# Side-chain recognition between a minibinder and a diatom cap-binding protein

The target, an mRNA cap-binding protein from Bacillariophyta: MSSTPTPLHHKWTLWYDNPRLAPAGTDWHDNLKNLGTFQTAEEFWAIFNNIQPSSHLALNSNYHLFKEGIEPMWEDPANQNGGKFVLTIPKKEAKAGRGDEWWLFTVLAVIGETMDQSGEEVCGCVVSIRKAQDRIALWLKSCDKKACTEVGARWKKCLEVSNKTGLKYQAHKDAAASGSSFKNEVKFEV

The starting binder, 88 residues long: MKKKFSKFSNPKSRKKYAKNLKEILKRFKKLKKRRKRIAKTKKASSKTLKRLSNLESLFEATYEEFKKTGDLRLKLALVQLLEVLESQ

Predicted structure:
């Protein structure tokens, strides 16, 4: 017991991609690199501690961490009726290493399931490196206001984000219909 | 002279870097004892006890990784996991 690792509640898969580096004519599904699937904290660290910190990734890169069996795209049946909270990382905080800290805390909270006591809402999380501002997204299964705002509030607390910073929730299907005004796509905020 | 503060310089992270590792481990050991007492008294569901045990294992694995690497981010992670465990 004490020497045997306790499994996490779920298996998780870590992915990497950079759409701007995909060879011409490549399906972007094929551009996703599977970095490994894990079910224990020891397996997680064997992967996570041997990849680059998110801040060191090339521009337009993403890391995706999702439950095993859920593809890191909104079209997956587990994702398509849900949405995401997005935390934008100001450039000065990114340069100070705050983005790497927030990514680490997000990943640990996701695999530790500390924000979602049912284990049914969080699908995964994504860190994105961009020229304007880096971002971390928390992907949820549904658009149920009560469940999603509880998760979002716990995520803010986990990251010690100011209560004055609003985290907006966007349904994936509303974002996919992008011909409409982006400002009208917010479902709720925490 | 005033300290220079900006929203990009997080004072709480600096405090976490400064925390004594011995104190962190002492608090963690108390939480493990607490979980074992709660299990004996049936004050929590089996699901809650499993969640606590899983978080403790995550803490322990993170501590082992910190010992291997000396990575200060892992020390911050230990403090965060400890605070989550204490809030349960």
């Amino acid at each position: 017991m004490s020497s045997t690792p306790t499994p996490l509640h779920h298996k998780w898969t870590l992915w990497y991609d950079n759409p701007r580096l995909a060879p011409a004519g490549t399906d972007w599904h094929d551009n996703l690199k599977n970095l490994g699937t894990f079910q224990t904290a020891e397996e997680f660290w064997a992967i996570f501690n041997n990849i680059q910190p998110s801040s060191h990734l090339a521009l337009n890169s993403n890391y995706h961490l999702f439950k095993e069996g859920i593809e890191p795209m909104w079209e997956d049946p587990a994702n398509q009726n849900g949405g995401k909270f997005v935390l934008t990382i100001p450039k000065k905080e990114a340069k100070a290493g705050r983005g790497d800290e927030w990514w680490l805390f997000t990943v640990l909270a996701v695999i530790g399931e500390t924000m979602d006591q049912s284990g049914e809402e969080v699908c995964g999380c994504v860190v994105s490196i961009r020229k304007a501002q880096d971002r971390i997204a928390l992907w949820l299964k549904s658009c149920d206001k009560k469940a999603c705002t509880e998760v979002g509030a716990r995520w803010k607390k986990c990251l010690e984000v100011s209560n004055k910073t609003g985290l907006k929730y966007q349904a994936h299907k509303d974002a996919a219909a992008s011909g409409s005004s982006f400002k009208n796509e917010v479902k709720f905020e925490v | 002279m005033k300290k220079k503060f900006s929203k990009f310089s997080n004072p709480k992270s600096r405090k976490k870097y400064a925390k004594n590792l011995k104190e962190i481990l002492k608090r963690f050991k108390k939480l493990k004892k607490r979980r074992k007492r709660i299990a004996k008294t049936k004050k929590a569901s089996s699901k809650t006890l499993k969640r606590l045990s899983n978080l403790e294992s995550l803490f322990e694995a993170t501590y082992e990784e910190f010992k291997k690497t000396g990575d200060l981010r892992l020390k911050l992670a230990l403090v965060q996991l400890l605070e989550v465990l204490e809030s349960q």

The target's site centred on helical residues, including Trp45, Phe105 and Leu108. Around them lay loops carrying Thr6 to His9, Glu113 to Ser118, and Glu160. All structures and binding outcomes described here were computed, and none was measured. Every substitution was made in the binder, on the best design so far, called the working design.

## Ser13→Tyr and Ser57→Phe

Binder Ser13 hydrogen-bonded to the target's Arg98 and Glu101, and Ser57 to its Thr6. Replacing both with aromatic residues was predicted to weaken binding greatly. No reliable bound arrangement emerged, so neither ring's contacts could be read. Either may have been too bulky for its polar surroundings. The starting binder remained the working design.

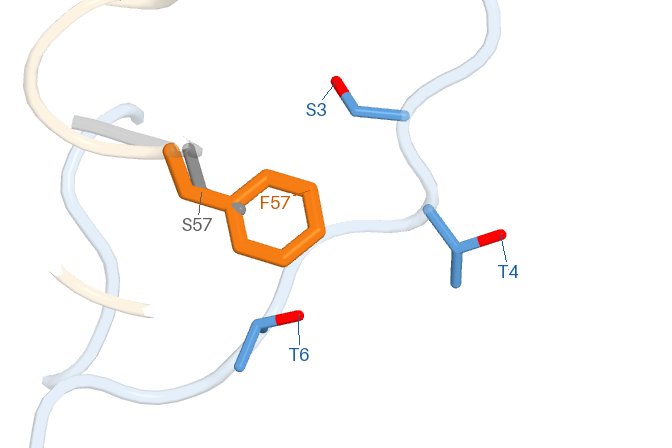
Ser57→Phe near the target's Ser3, Thr4 and Thr6, with the old side chain gray, the new one orange and target residues blue. Throughout, dashed lines are the polar contacts of just the one model drawn; some don't hold up in repeat predictions, and the text doesn't count them.

## Leu55→Arg and Gln80→Tyr

Leu55 rested against the target's Gly112 and Thr114, while Gln80 touched its Phe105 and hydrogen-bonded to the Cys158 backbone. Predicted affinity showed a large improvement, and this became the working design.

Arg55 hydrogen-bonded to the backbone of target Gly112 and Glu113. Tyr80 lay against target Phe105, Ala109 and Cys158 and hydrogen-bonded to Thr114, plausibly suiting a nonpolar patch with a polar rim. The binder also moved, bringing its Arg14 to the target's Lys157, Cys158 and Glu160. The pairing left each substitution's share uncertain.

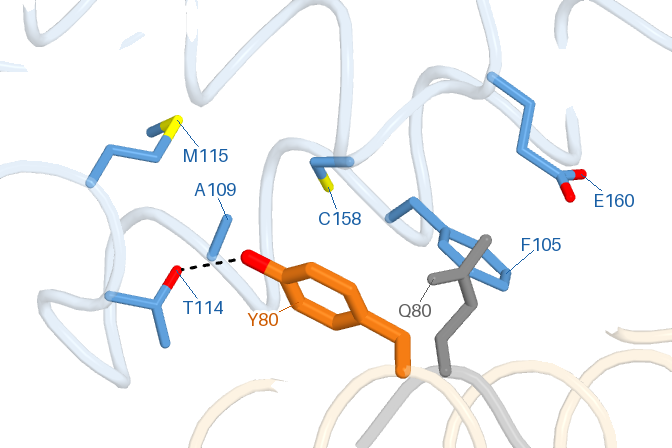
Gln80→Tyr among target residues including Phe105, Ala109, Thr114 and Cys158.

## Ser57→Tyr and Thr62→Ile

Ser57 and Thr62 hydrogen-bonded to the target's Thr6 and Trp45, respectively. The modelled variant gripped the target about as tightly and was not kept. Tyr57 spread along target Pro5 to Leu8 and bonded to the Ala41 backbone, while Ile62 reached Leu108. Binder Ala61 lost its contacts, so gains and losses may have cancelled.

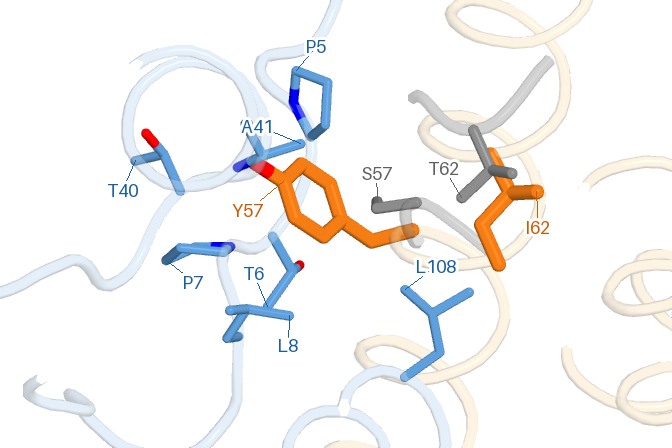
Ser57→Tyr and Thr62→Ile with the target's Pro5 to Leu8, Ala41 and Leu108.

## Arg55→Val and Tyr80→Asn

Arg55 bonded to the target's backbone at Gly112 and Glu113, and Tyr80 covered the patch around its Phe105. Relative to the working design, the pair seemed in the model to disfavor complex formation, and was dropped. Val55 touched target Thr114, but Asn80 only grazed Phe105 and Cys158, probably being too short to fill the space. The binder shifted, and its Arg14 lost its hold.

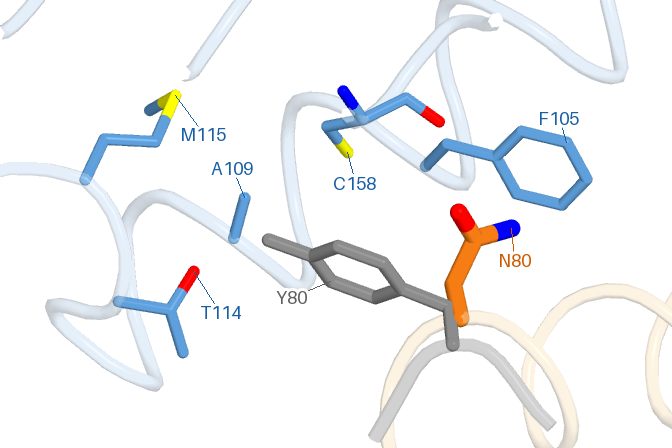
Tyr80→Asn beside the target's Phe105, Ala109, Thr114 and Cys158.

## Arg14→Ile and Glu65→Asp

Arg14 hydrogen-bonded to the backbone of target Lys157 and Cys158, and Glu65 lay on target Trp45 and bonded to Asn49. For this variant, computed affinity declined steeply, and it was discarded. The complex could not be modelled with confidence. Isoleucine's side chain cannot donate hydrogen bonds and aspartate has less reach than glutamate, so either could have contributed.

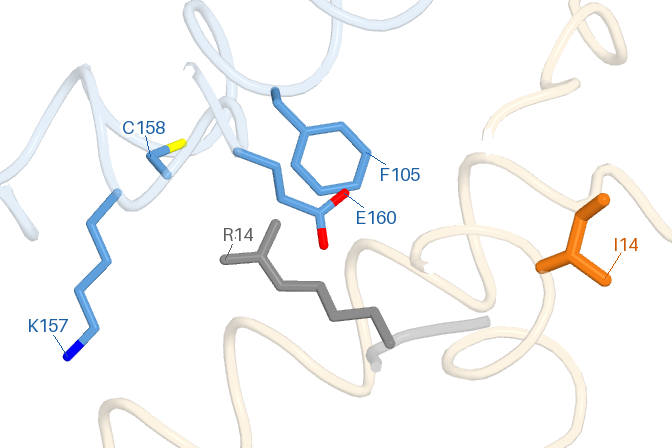
Arg14→Ile, laid onto the earlier design's pose, near the target's Phe105, Lys157, Cys158 and Glu160.

## Lys47→Arg and Arg55→Val

Lys47 brushed the target's Ser118, and Arg55 still bonded to the backbone of its Gly112 and Glu113. The substitutions were predicted to strengthen binding, and both entered the working design.

Arg47 and Val55 made only glancing contacts. Nearby, however, binder Asn54 gained contact with target Leu8 and a bond to the His9 backbone, and binder Arg51 settled against Gln117. The benefit may therefore have been indirect. Since Val55 was acceptable here, the earlier decline with Val55 and Asn80 more likely reflected the loss of Tyr80.

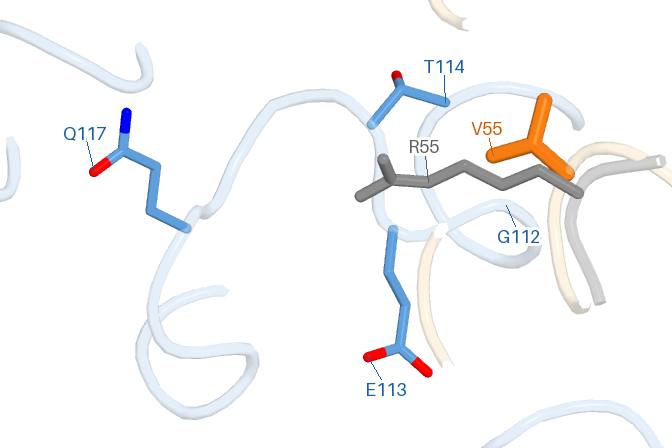
Arg55→Val beside the target's Gly112, Glu113, Thr114 and Gln117.

## Phe5→Gln and Leu74→Lys

Phe5 had no lasting target contact, whereas Leu74 nestled against the target's Trp45 and Leu104. Predicted affinity fell below that of the working design, which was retained. Lys74 kept target Trp45 and bonded to Asn49 but left Leu104. A charged group may suit this nonpolar surface poorly, although Gln5 could have affected the binder's fold.

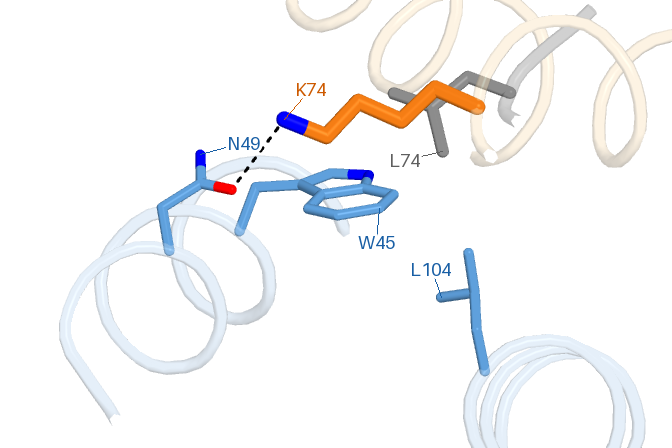
Leu74→Lys with the target's Trp45, Asn49 and Leu104.

## Asn20→Ile and Arg27→Lys

Neither Asn20, in a binder loop, nor Arg27, in the following helix, steadily touched the target. The variant was expected to grip far less tightly and was set aside. The new residues also stayed clear of the interface, yet the binder moved and its Arg14 lost its partners. An altered loop shape might have transmitted the effect.

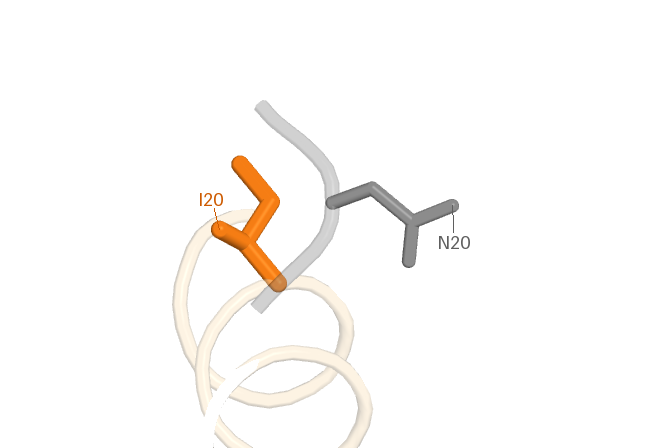
Asn20→Ile, with no target residue close enough to draw.

## Ala61→Met and Thr62→Tyr

Ala61 sat against the target's Ala41 and Glu42, and Thr62 bonded to its Trp45. In the model, the pair strongly disfavored complex formation and was not adopted. Met61 additionally reached target Thr6 and Trp45, and Tyr62 met Trp45 and Leu108. However, the binder shifted, and its Arg14 and Asn54 each lost a backbone bond. The added bulk probably crowded a close-fitting helix.

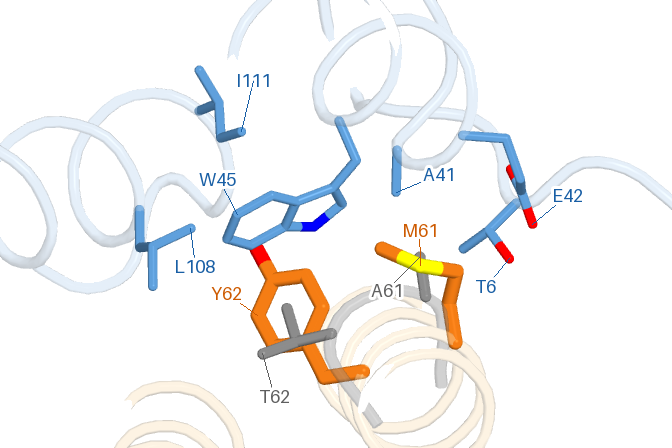
Ala61→Met and Thr62→Tyr among the target's Thr6, Ala41, Glu42, Trp45 and Leu108.

## Asn10→Glu and Lys50→Gln

Asn10 had no persistent partner in the working design, and Lys50 skimmed the target's His9. Computed affinity held roughly steady, and neither substitution was kept. Gln50 hydrogen-bonded to His9, and binder Arg47 formed a salt bridge with target Glu113. Such peripheral polar contacts may gain little over contact with water.

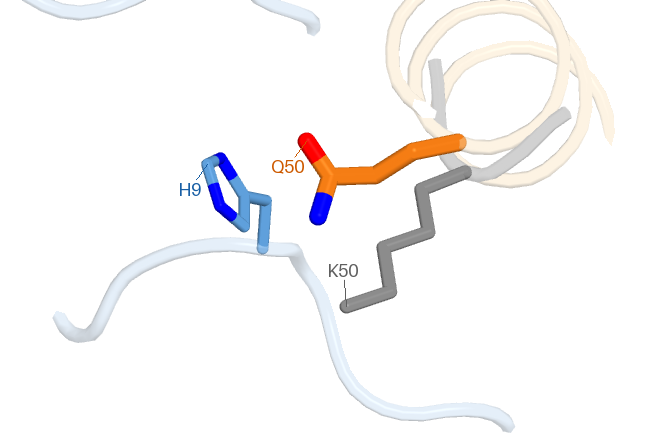
Lys50→Gln next to the target's His9.

## Arg14→Asn and Arg51→Val

Arg14 combined its backbone bonds with a salt bridge to the target's Glu160, and Arg51 leaned on target Gln117. Replacing them was predicted to weaken binding, so both arginines stayed. Val51 found target Thr114, but Asn14 made no stable contact, and the binder shifted. Asparagine presumably lacked the length and charge to stand in for Arg14.

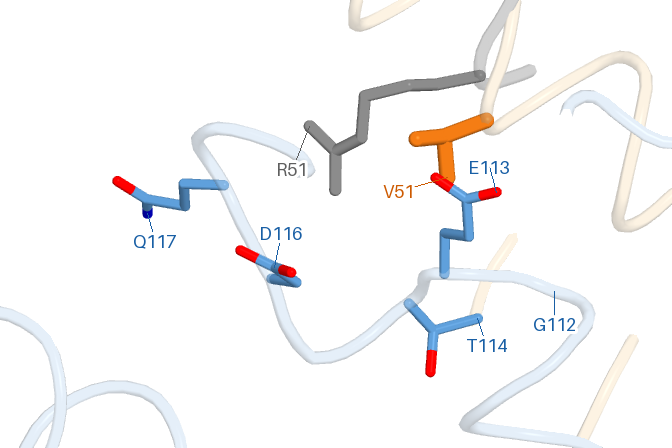
Arg51→Val near the target's Gly112 to Thr114, Asp116 and Gln117.

## Asn20→Ile and Ile24→Ala

Asn20 and Ile24 both lacked regular target contacts. Predicted affinity showed a large decline, and the working design was unchanged. Neither replacement engaged the target, but the binder again moved and its Arg14 disengaged. The recurrence cast suspicion on Ile20, although it was never tested alone and no direct contact explained the loss.

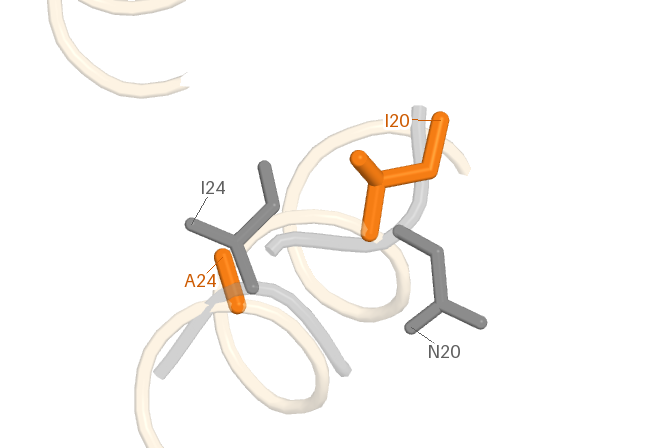
Asn20→Ile and Ile24→Ala, with no target residue within drawing distance.

## Pro11→His and Glu65→Leu

Pro11 touched the target's Glu160, and Glu65 its Trp45 and Asn49. The modelled variant gripped less tightly and was dropped. His11 and Leu65 kept those neighbours, but the hydrogen bond to Asn49 disappeared, as did binder Asn54's bonds to the backbone of target His9 and Ile111. The contacts did not reveal which substitution mattered.

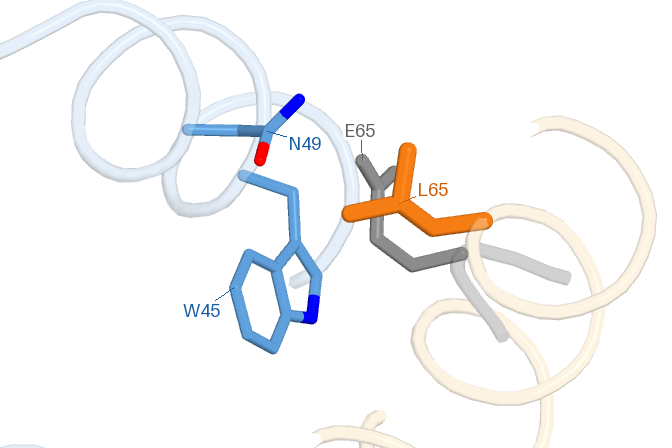
Glu65→Leu against the target's Trp45 and Asn49.

## Ser53→Glu and Glu65→Gln

Ser53 lightly touched the target's Thr6, and Glu65 hydrogen-bonded to its Asn49. The pair left modelled complex formation essentially unaffected and was not carried forward. Glu53 found no steady partner, while Gln65 preserved both the Asn49 bond and the contact with target Trp45. A negative charge at position 65 thus appeared dispensable.

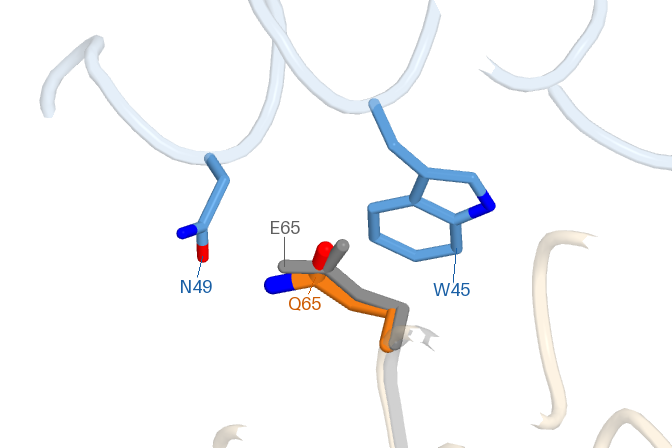
Glu65→Gln beside the target's Trp45 and Asn49.

## Glu65→Pro and Leu76→Ala

Glu65 spanned the target's Trp45 and Asn49, and Leu76 rested on its Phe105. Computed affinity declined, and the variant was discarded. Pro65 retained only Trp45, and Ala76 still touched Phe105. Proline may have strained the helix, or alanine may have covered the target's ring less fully.

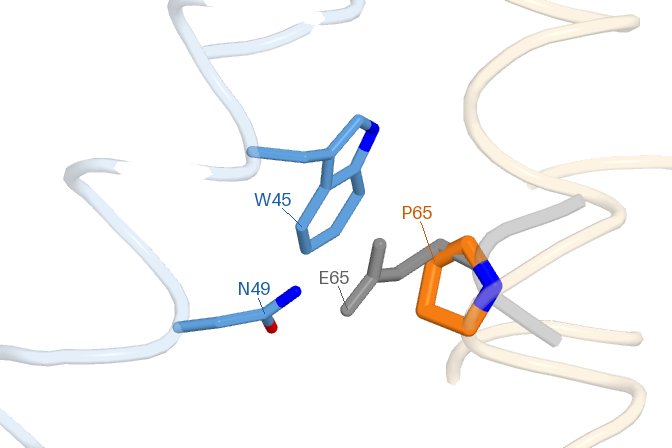
Glu65→Pro near the target's Trp45 and Asn49.

## Arg51→Thr and Glu65→Trp

Arg51 lay along the target's Gln117, and Glu65 against its Trp45 and Asn49. These substitutions were predicted to leave binding about as it was, and were not retained. The binder shifted, with Thr51 bonding to target His9 and Trp65 contacting Trp45 and Asn49 without a hydrogen bond. That bond, like Arg51, seemed replaceable, which pointed to Arg14 as the costlier loss when both arginines were changed.

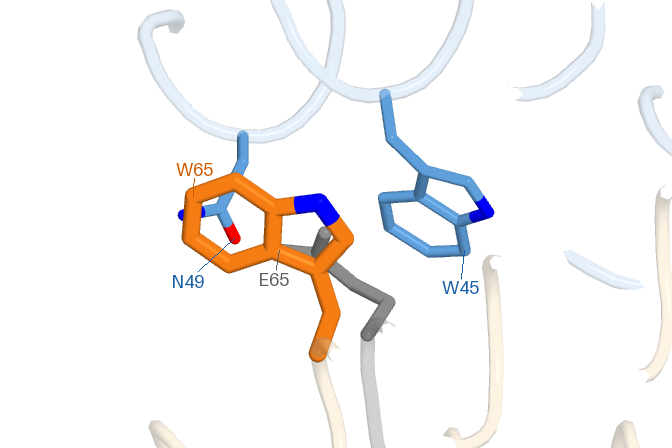
Glu65→Trp alongside the target's Trp45 and Asn49.

## Ser9→Arg and Asn54→Thr

Ser9 grazed the target's Lys157 and Glu160, while Asn54 bonded to the backbone of its His9, Ile111 and Gly112. Predicted affinity scarcely departed from the working design, which was kept. Arg9 had no lasting contact, and Thr54 gave up the bonds but lay against target Leu8 and His9. Closer packing, including binder Leu58 against Leu8, may have compensated.

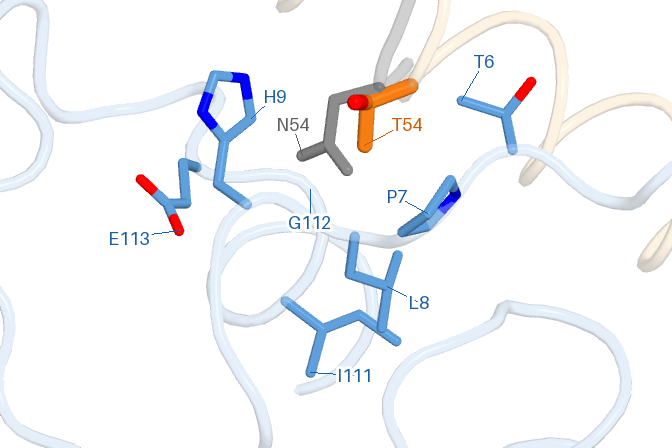
Asn54→Thr among the target's Thr6 to His9 and Ile111 to Glu113.

## The final design and what the target favors

The best design carried Lys47→Arg, Leu55→Val and Gln80→Tyr. Its interface was modelled with confidence, and it was predicted to bind far better than the starting binder.

Its sequence: MKKKFSKFSNPKSRKKYAKNLKEILKRFKKLKKRRKRIAKTKKASSRTLKRLSNVESLFEATYEEFKKTGDLRLKLALVYLLEVLESQ

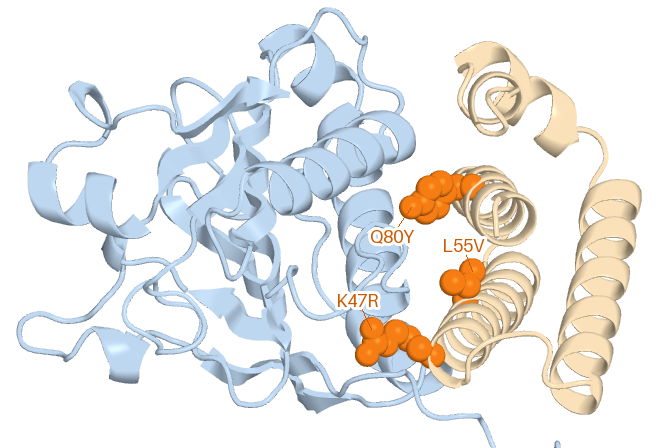
The final complex, with the target pale blue, the binder pale orange and side chains that differ from the start as orange spheres.

The predictions favored an aromatic side chain with a polar tip at binder position 80, covering the target's Phe105, Ala109 and Cys158 and bonding to Thr114. They also favored a long, positively charged hydrogen-bond donor at position 14, reaching the target's Glu160 and neighbouring backbone. Across the middle, binder Leu58, Leu74 and Leu76 supplied nonpolar cover for the target's Trp45, Leu104, Phe105 and Leu108, with compact residues fitting at 61 and 62. Binder positions 50, 51, 54 and 65 tolerated alternatives, and extra contacts there brought no clear predicted gain.

Because substitutions came in pairs, these preferences remain inferences. The predictions argued against shortening Arg14 or Tyr80, enlarging positions 61 and 62 together, putting a charge at 74 or proline at 65, and placing isoleucine at loop position 20, even though it lay away from the target.